# Design review of a nanobody against HxsD

The target was the His-Xaa-Ser system protein HxsD from Enterobacterales.

Target sequence: MFIKTIEKTNHSELVVRNSLYWMSAYTRWQLGADDNDWIVSFESFDDTIKFEFERRLNDYKLREAHQSHTGHIRASIISTVLRSIDARLTE

Starting nanobody, numbered sequentially along the chain: QVQLVETGGGLVQPGGSLRLSCTASGFTVSDYWMNWVRQAPGKGLEWLSGIRDKGPSKYYVDSVKGRFTISRDNAKNTLYLQMNSLQPDDTAVYFCARNNSASNDDIQEADYWGQGTQVTVSS

Predicted structure:
Amino acid sequence: MFIKTIEKTNHSELVVRNSLYWMSAYTRWQLGADDNDWIVSFESFDDTIKFEFERRLNDYKLREAHQSHTGHIRASIISTVLRSIDARLTE
Amino acid sequence: QVQLVETGGGLVQPGGSLRLSCTASGFTVSDYWMNWVRQAPGKGLEWLSGIRDKGPSKYYVDSVKGRFTISRDNAKNTLYLQMNSLQPDDTAVYFCARNNSASNDDIQEADYWGQGTQVTVSS
């Protein structure tokens, strides 16, 4: 079991949860928090999981920043569609 | 030399409460990130809660937040989990675990585990 701490000031809940959704293909995970931090527990952790999680955190953070001018409703719809499409594209 | 021993498990009715204890030897609990983890029958390990080394920060998964409270008593070298509003799906073996020192990538592995204590929530 491996524990990673993520500051909430650096990544929103939406960014963290969207990134973790894709990590289910590699490992079991749990998400916890306090007022200031996200805590992710991974059952397995290796260089592949590290790279994939960090890449997705960066990708979703950039999407969220670009979407800040178009409103939160649109971001929610887009995130839902992307999860549905990506979940059905097995690679 | 390092040892963790869980106690306080048992049979309780839905809505009941239990306090689990984890007594440590061979190290000081306040120097390490300490965790509570459970395993339901036929399931994988589920991390529930953690407490920071030397700091006041406590962490919970959403499913136990507001019901479970992690704490430690440095004089007794003991970690606690107060569990309230217990439900049948809280039935599991409960373990305490110690994190090692962080790696170069700020990730911590749990390196020492207790033998666990059984909690059964049933009518």

All structures and binding effects described here were computed, not measured.

## 1. Glutamate 109 to tryptophan

The binder's Glu109, in CDR3, rested against target Phe2. Replacing it with tryptophan diminished predicted binding, so the starting design remained the incumbent. The mutant could not be placed reliably on the target, leaving the cause unclear.

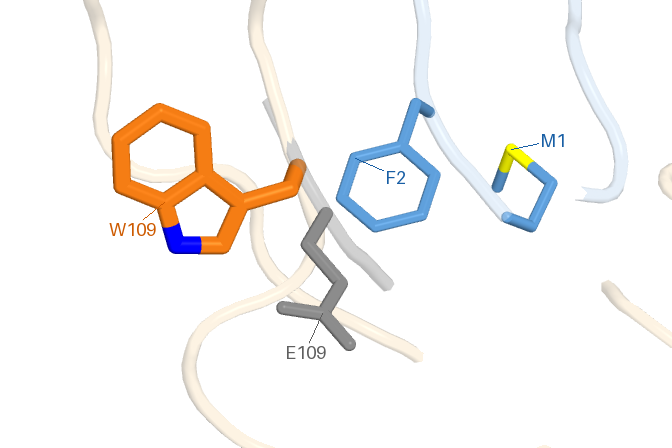
Glutamate 109 to tryptophan beside target Met1 and Phe2, with the old side chain gray, the new one orange and target residues blue. These views use one predicted model apiece and draw its polar contacts as dashes; the discussion ignores those that don't recur across predictions.

## 2. Tyrosine 59 to leucine

In CDR2, Tyr59 lay against target Asp34, Asp37 and Ile39 and hydrogen-bonded to Asp37. The predicted affinity conferred by leucine trailed the incumbent's by a wide margin. No dependable binding geometry emerged, but a branched side chain may cover this patch less well than a flat ring.

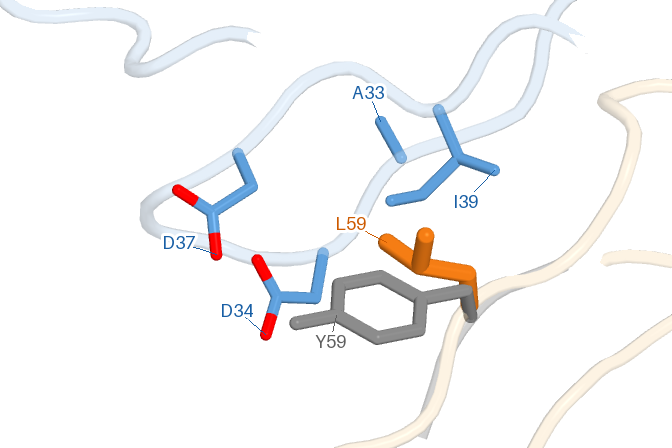
Tyrosine 59 to leucine, overlaid on the incumbent's pose near target Asp34, Asp37 and Ile39.

## 3. Aspartate 105 to glycine

Asp105 in CDR3 only grazed target Lys4 and Lys50. Modelled engagement by the glycine mutant waned sharply. Its placement was uncertain, and such marginal contacts did not explain so large a loss.

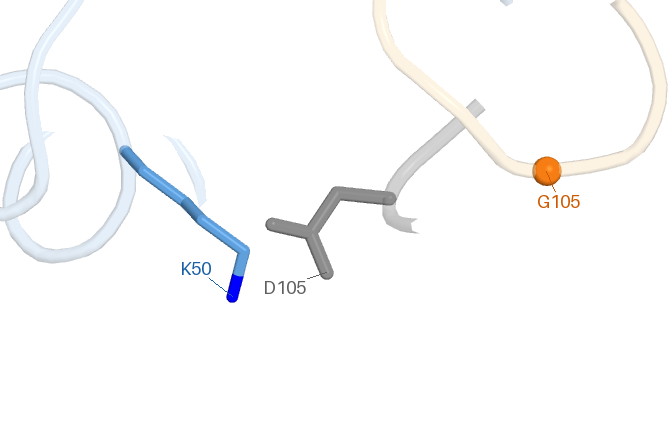
Aspartate 105 to glycine, overlaid on the incumbent's pose near target Lys50.

## 4. Lysine 58 to valine and glutamate 109 to glycine

Lys58 in CDR2 brushed target Ala33 and Asp34, while binder Glu109 met target Phe2. The mutant's predicted affinity came out far behind the incumbent's. No settled complex was obtained, and neither replacement could be blamed individually.

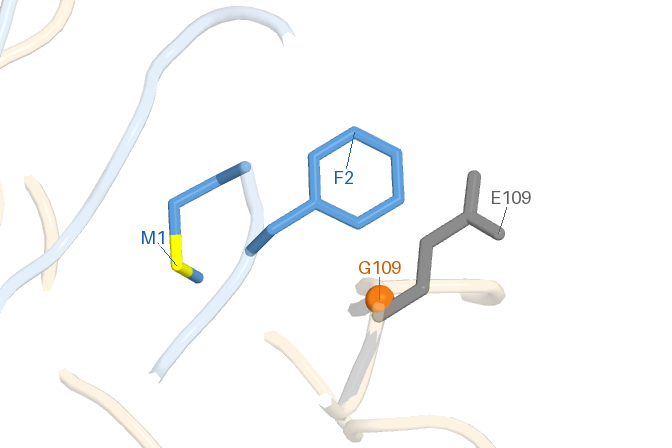
Glutamate 109 to glycine beside target Met1 and Phe2.

## 5. Glutamate 109 to valine

Valine was assessed in place of binder Glu109, which contacted target Phe2. The mutant was predicted to underperform the incumbent. Its contacts were unresolved, but a hydrophobic neighbour for Phe2 was apparently not enough.

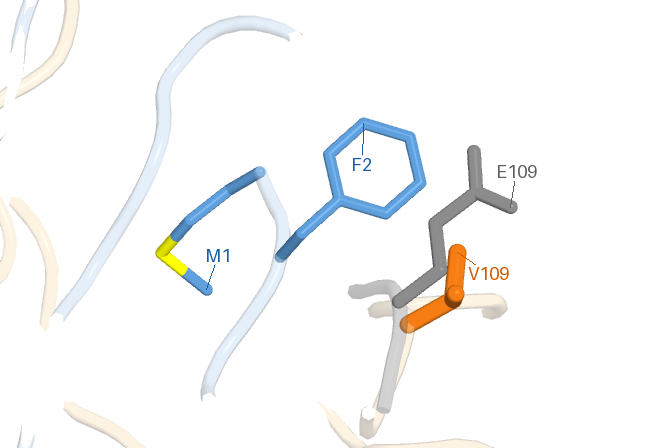
Glutamate 109 to valine beside target Met1 and Phe2.

## 6. Tyrosine 59 to arginine

Here arginine replaced the binder ring that covered target Asp34, Asp37 and Ile39. Predicted binding was diminished. The mutant found no reliable orientation; a positive charge near the aspartates seemingly could not make up for the ring.

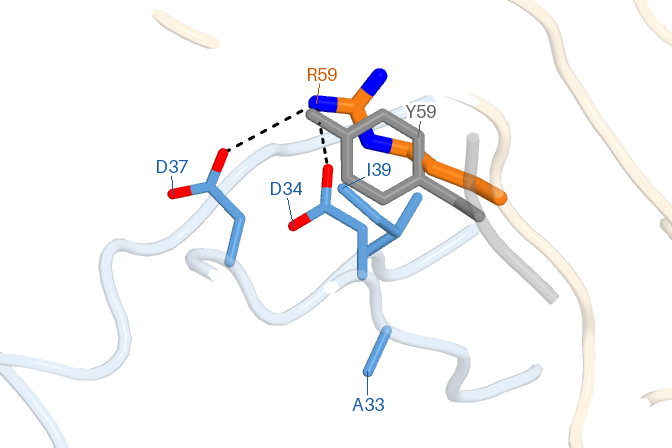
Tyrosine 59 to arginine beside target Asp34, Asp37 and Ile39.

## 7. Aspartate 105 to tryptophan and alanine 110 to methionine

In CDR3, Asp105 skimmed target Lys4 and Lys50, and Ala110 shared a backbone hydrogen bond with target Met1. The computed affinity conferred by the two replacements trailed the incumbent's. Without a trustworthy structure or a mutant isolating either, the cause stayed open.

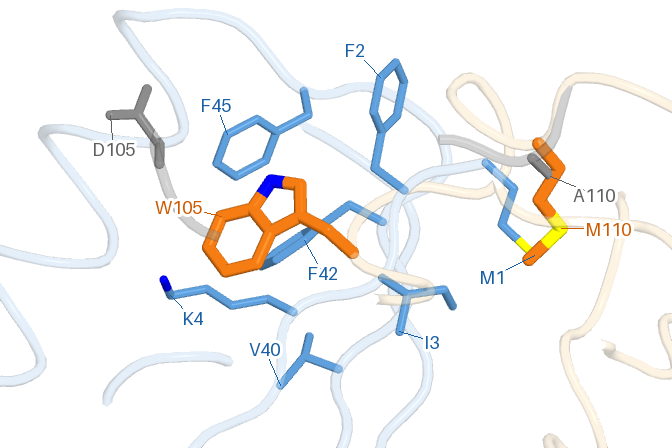
Aspartate 105 to tryptophan and alanine 110 to methionine, overlaid on the incumbent's pose near target Met1 through Lys4 and Phe45.

## 8. Arginine 52 to serine

Arg52 in CDR2 had no consistent contact with the target. Predicted engagement by the serine mutant waned. Its binding geometry was uncertain, and no direct contact accounted for the decline.

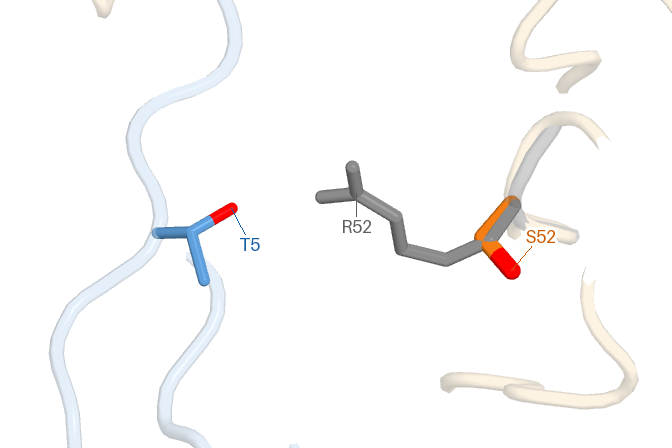
Arginine 52 to serine, overlaid on the incumbent's pose near target Thr5.

## 9. Tryptophan 33 to isoleucine and isoleucine 107 to phenylalanine

Trp33 in CDR1 covered target Ile3 and Ile39, and Ile107 in CDR3 nestled against target Phe2, Ile3, Lys4 and Phe45. Set against the incumbent, predicted affinity came out far behind. The mutant could not be positioned with confidence. Losing the ring at 33 or crowding the site at 107 could have contributed.

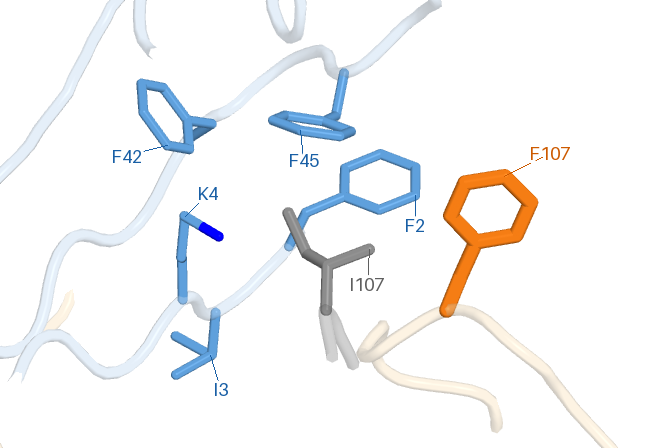
Isoleucine 107 to phenylalanine, overlaid on the incumbent's pose near target Phe2, Ile3, Lys4 and Phe45.

## 10. Glutamate 109 to tyrosine

Tyrosine was assessed where binder Glu109 touched target Phe2. The mutant underperformed the incumbent in predicted binding and gave no dependable complex. Since tryptophan and valine had also lost ground, glutamate's charge or flexibility may have mattered.

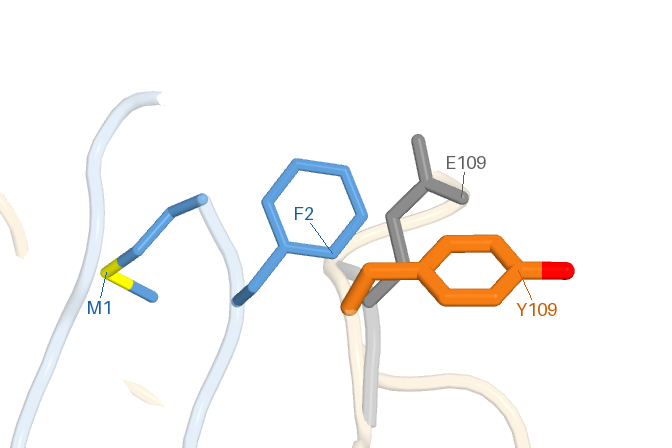
Glutamate 109 to tyrosine beside target Met1 and Phe2.

## 11. Aspartate 106 to proline

Here proline replaced Asp106, a CDR3 residue in faint contact with target Ile3 and Lys4. Predicted binding was greatly diminished. The new contacts were unresolved, but proline restricts the backbone and may have distorted the loop.

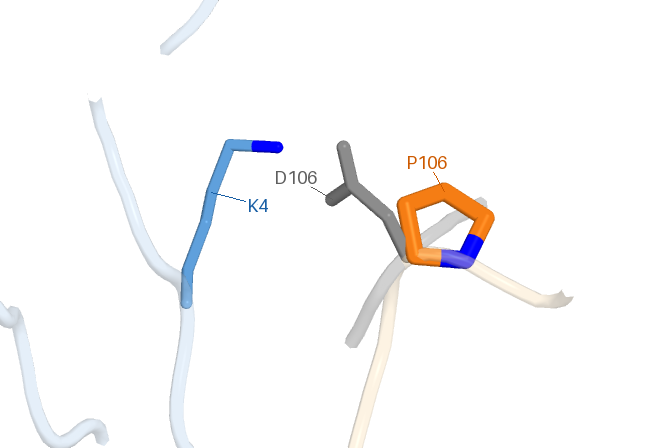
Aspartate 106 to proline, overlaid on the incumbent's pose near target Lys4.

## 12. Tryptophan 33 to phenylalanine

The binder's Trp33 sat against target Ile3 and Ile39. The predicted affinity conferred by phenylalanine exceeded that of the starting design, making this mutant the incumbent.

Phe33 kept both contacts, and framework Trp47 gained one with target Gln30. The smaller ring probably preserved the hydrophobic cover over the two isoleucines while letting the surfaces settle together more closely.

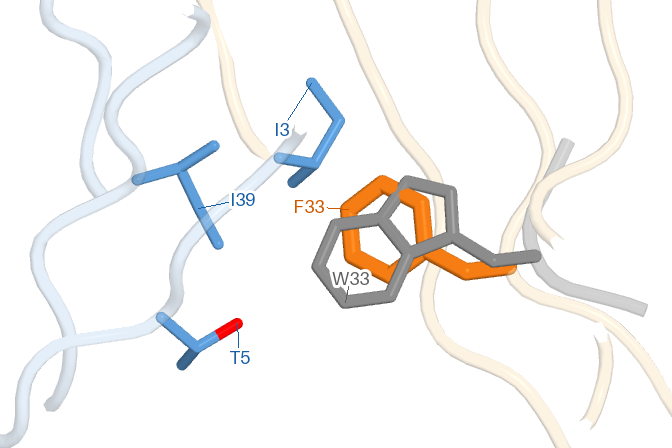
Tryptophan 33 to phenylalanine beside target Ile3, Thr5 and Ile39.

## 13. Serine 57 to arginine

Ser57 in CDR2 hydrogen-bonded to target Asp34. Modelled engagement by the arginine mutant intensified, and the replacement was carried forward with Phe33.

Arg57 formed salt bridges with target Asp34 and Asp37. Its long, positively charged side chain likely suited this acidic pair because it could reach both carboxylates, where serine had reached one.

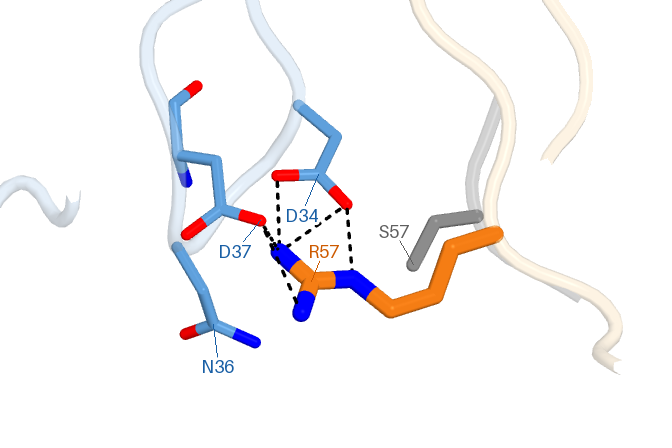
Serine 57 to arginine beside target Asp34, Asn36 and Asp37.

## 14. Arginine 57 to tyrosine

The incumbent's Arg57 bridged target Asp34 and Asp37. With tyrosine there, predicted affinity came out far behind, so arginine stayed. No reliable complex emerged, but a neutral ring cannot form salt bridges and may also have fitted poorly.

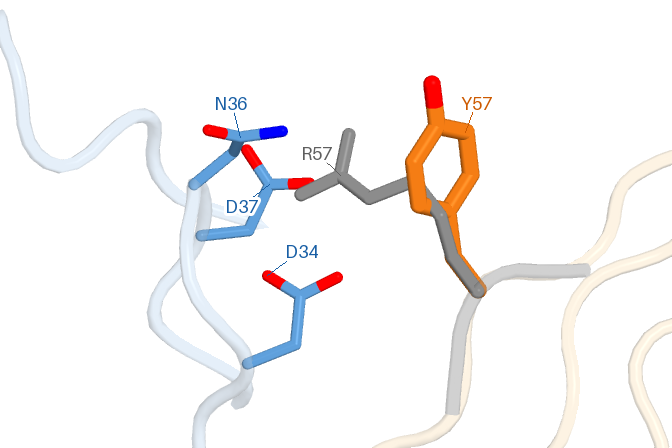
Arginine 57 to tyrosine beside target Asp34, Asn36 and Asp37.

## 15. Asparagine 99 to threonine, isoleucine 107 to threonine and alanine 110 to leucine

Within CDR3, Asn99 scarcely reached target Ile3, while Ile107 contacted target Phe2, Ile3, Lys4 and Phe45. Ala110 lay against target Met1 and shared a backbone hydrogen bond with it. The triple mutant was predicted to outperform the incumbent and took its place.

Thr99 and Leu110 both packed against target Ile3, and Leu110 kept the Met1 interactions. Thr107 made a narrower contact, with target Lys4 and Phe45. Elsewhere, binder Asp106 gained a salt bridge to target Lys4, and binder Trp47 lost touch with target Gly32. Better enclosure of Ile3 and the new charge pair may have helped, though no single replacement could be credited.

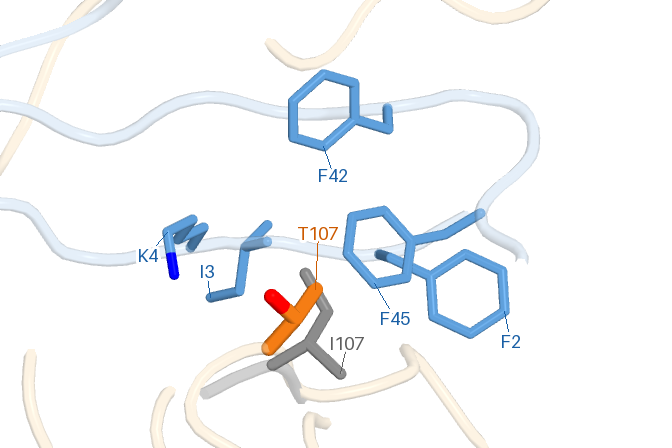
Isoleucine 107 to threonine beside target Phe2, Ile3, Lys4 and Phe45.

## 16. Tyrosine 59 to phenylalanine and aspartate 105 to glycine

Binder Tyr59 now covered target Ala33, Asp34, Asp37 and Ile39 and hydrogen-bonded to Asp37, while binder Asp105 had no persistent partner on the target. Together the replacements enhanced predicted binding, and both were kept.

Phe59 retained the packing without the hydrogen bond, suggesting that the ring mattered more than the hydroxyl. Gly105 made no stable contact. That glycine had been very costly alone in the starting design, so either its effect depended on the surrounding sequence or Phe59 outweighed it. The contacts did not explain the gain.

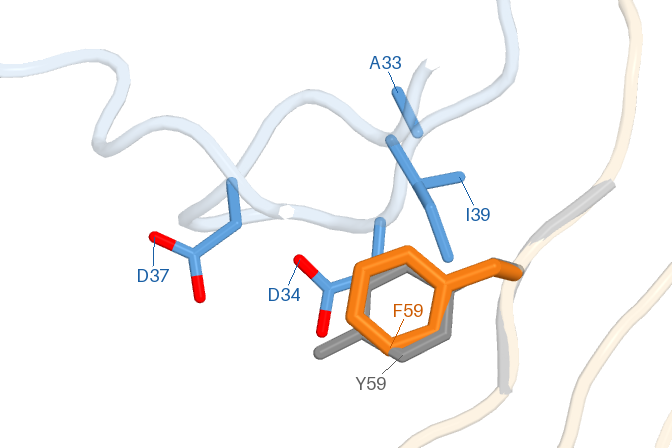
Tyrosine 59 to phenylalanine beside target Ala33, Asp34, Asp37 and Ile39.

## 17. Phenylalanine 33 to serine, arginine 57 to glycine and threonine 107 to valine

In the incumbent, Phe33 covered target Ile3 and Ile39, Arg57 paired with target Asp34 and Asp37, and Thr107 touched target Phe2, Lys4 and Phe45. Predicted engagement by this mutant waned, and it was not kept.

Ser33 had no lasting contact, Gly57 merely brushed Asp34, and Val107 kept threonine's partners. Binder Thr99 lost target Ile3, while binder Trp47 traded a backbone hydrogen bond to target Gln30 for packing against Ile3 and Gly32. Binder Arg52 gained a salt bridge to target Asp37, and binder Asp62 moved clear of the like-charged target Glu13. These compensations probably fell short of replacing the ring and the Arg57 salt bridges, although the effects were not separated.

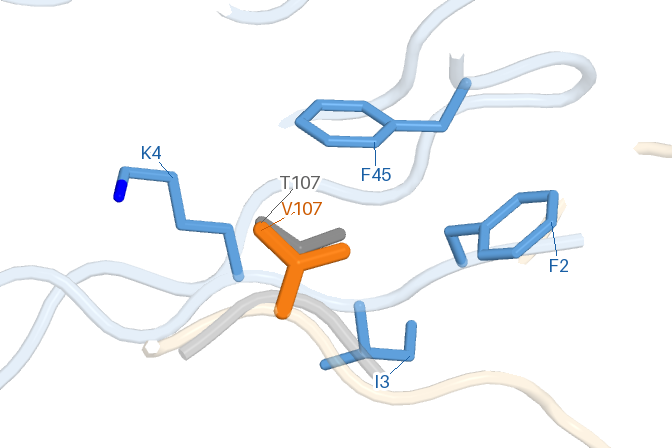
Threonine 107 to valine beside target Phe2, Ile3, Lys4 and Phe45.

## 18. Arginine 57 to aspartate and threonine 99 to isoleucine

Binder Arg57 engaged target Asp34 and Asp37, and binder Thr99 rested on target Ile3. The mutant's predicted affinity came out far behind the incumbent's. Its placement was uncertain. Repulsion between Asp57 and the acidic pair was a plausible cause, but Ile99 may also have contributed.

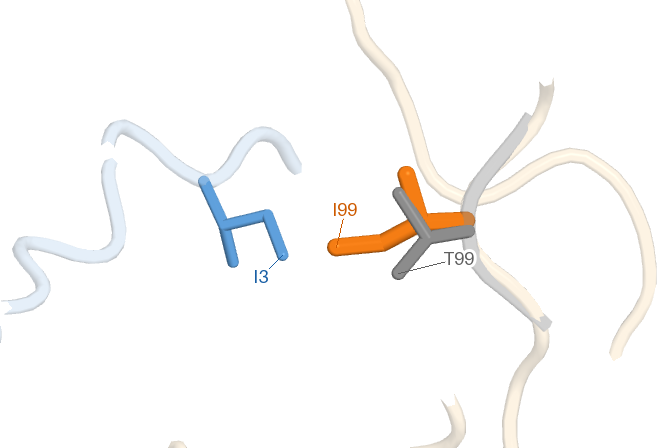
Threonine 99 to isoleucine, overlaid on the incumbent's pose near target Ile3.

## Final design and target preferences

Mutant 16 was the best overall, with a confidently modelled interface and far better predicted binding than the start. It carried Phe33, Arg57, Phe59, Thr99, Gly105, Thr107 and Leu110.

Final sequence: QVQLVETGGGLVQPGGSLRLSCTASGFTVSDYFMNWVRQAPGKGLEWLSGIRDKGPRKFYVDSVKGRFTISRDNAKNTLYLQMNSLQPDDTAVYFCARTNSASNGDTQELDYWGQGTQVTVSS

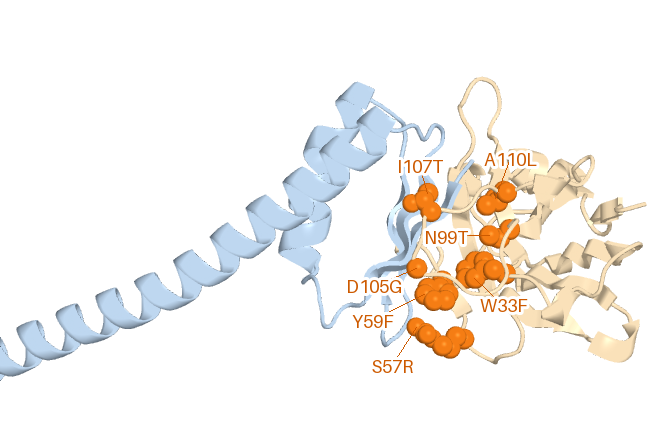
The final complex, with the target pale blue, the binder pale orange and side chains that differ from the start as orange spheres.

The predictions favored phenylalanine at binder position 33 over target Ile3 and Ile39, arginine at 57 against target Asp34 and Asp37, and an aromatic ring at 59 across those aspartates and Ile39. In CDR3 they favored Thr99, Thr107 and Leu110 as a set: two compact side chains and a larger aliphatic one along target Met1 through Lys4.

Several contacts that were never tested on their own also carried the modelled interface. Binder Tyr60, Gln108 and Leu110 made backbone hydrogen bonds with target Ala33, Ile3 and Met1, respectively. The hydrophobic framework residues Val37, Leu45, Trp47 and Trp113 surrounded target Met1, and binder Asp62 paired with target Arg17.

In the binder, the predictions disfavored tyrosine at 57, leucine or arginine at 59, proline at 106, and aromatic residues or valine in place of Glu109. Aspartate at 57 was suspect too, though tested only in combination. They also argued for care with Arg52 and position 105, where replacements could be costly despite little direct contact with the target.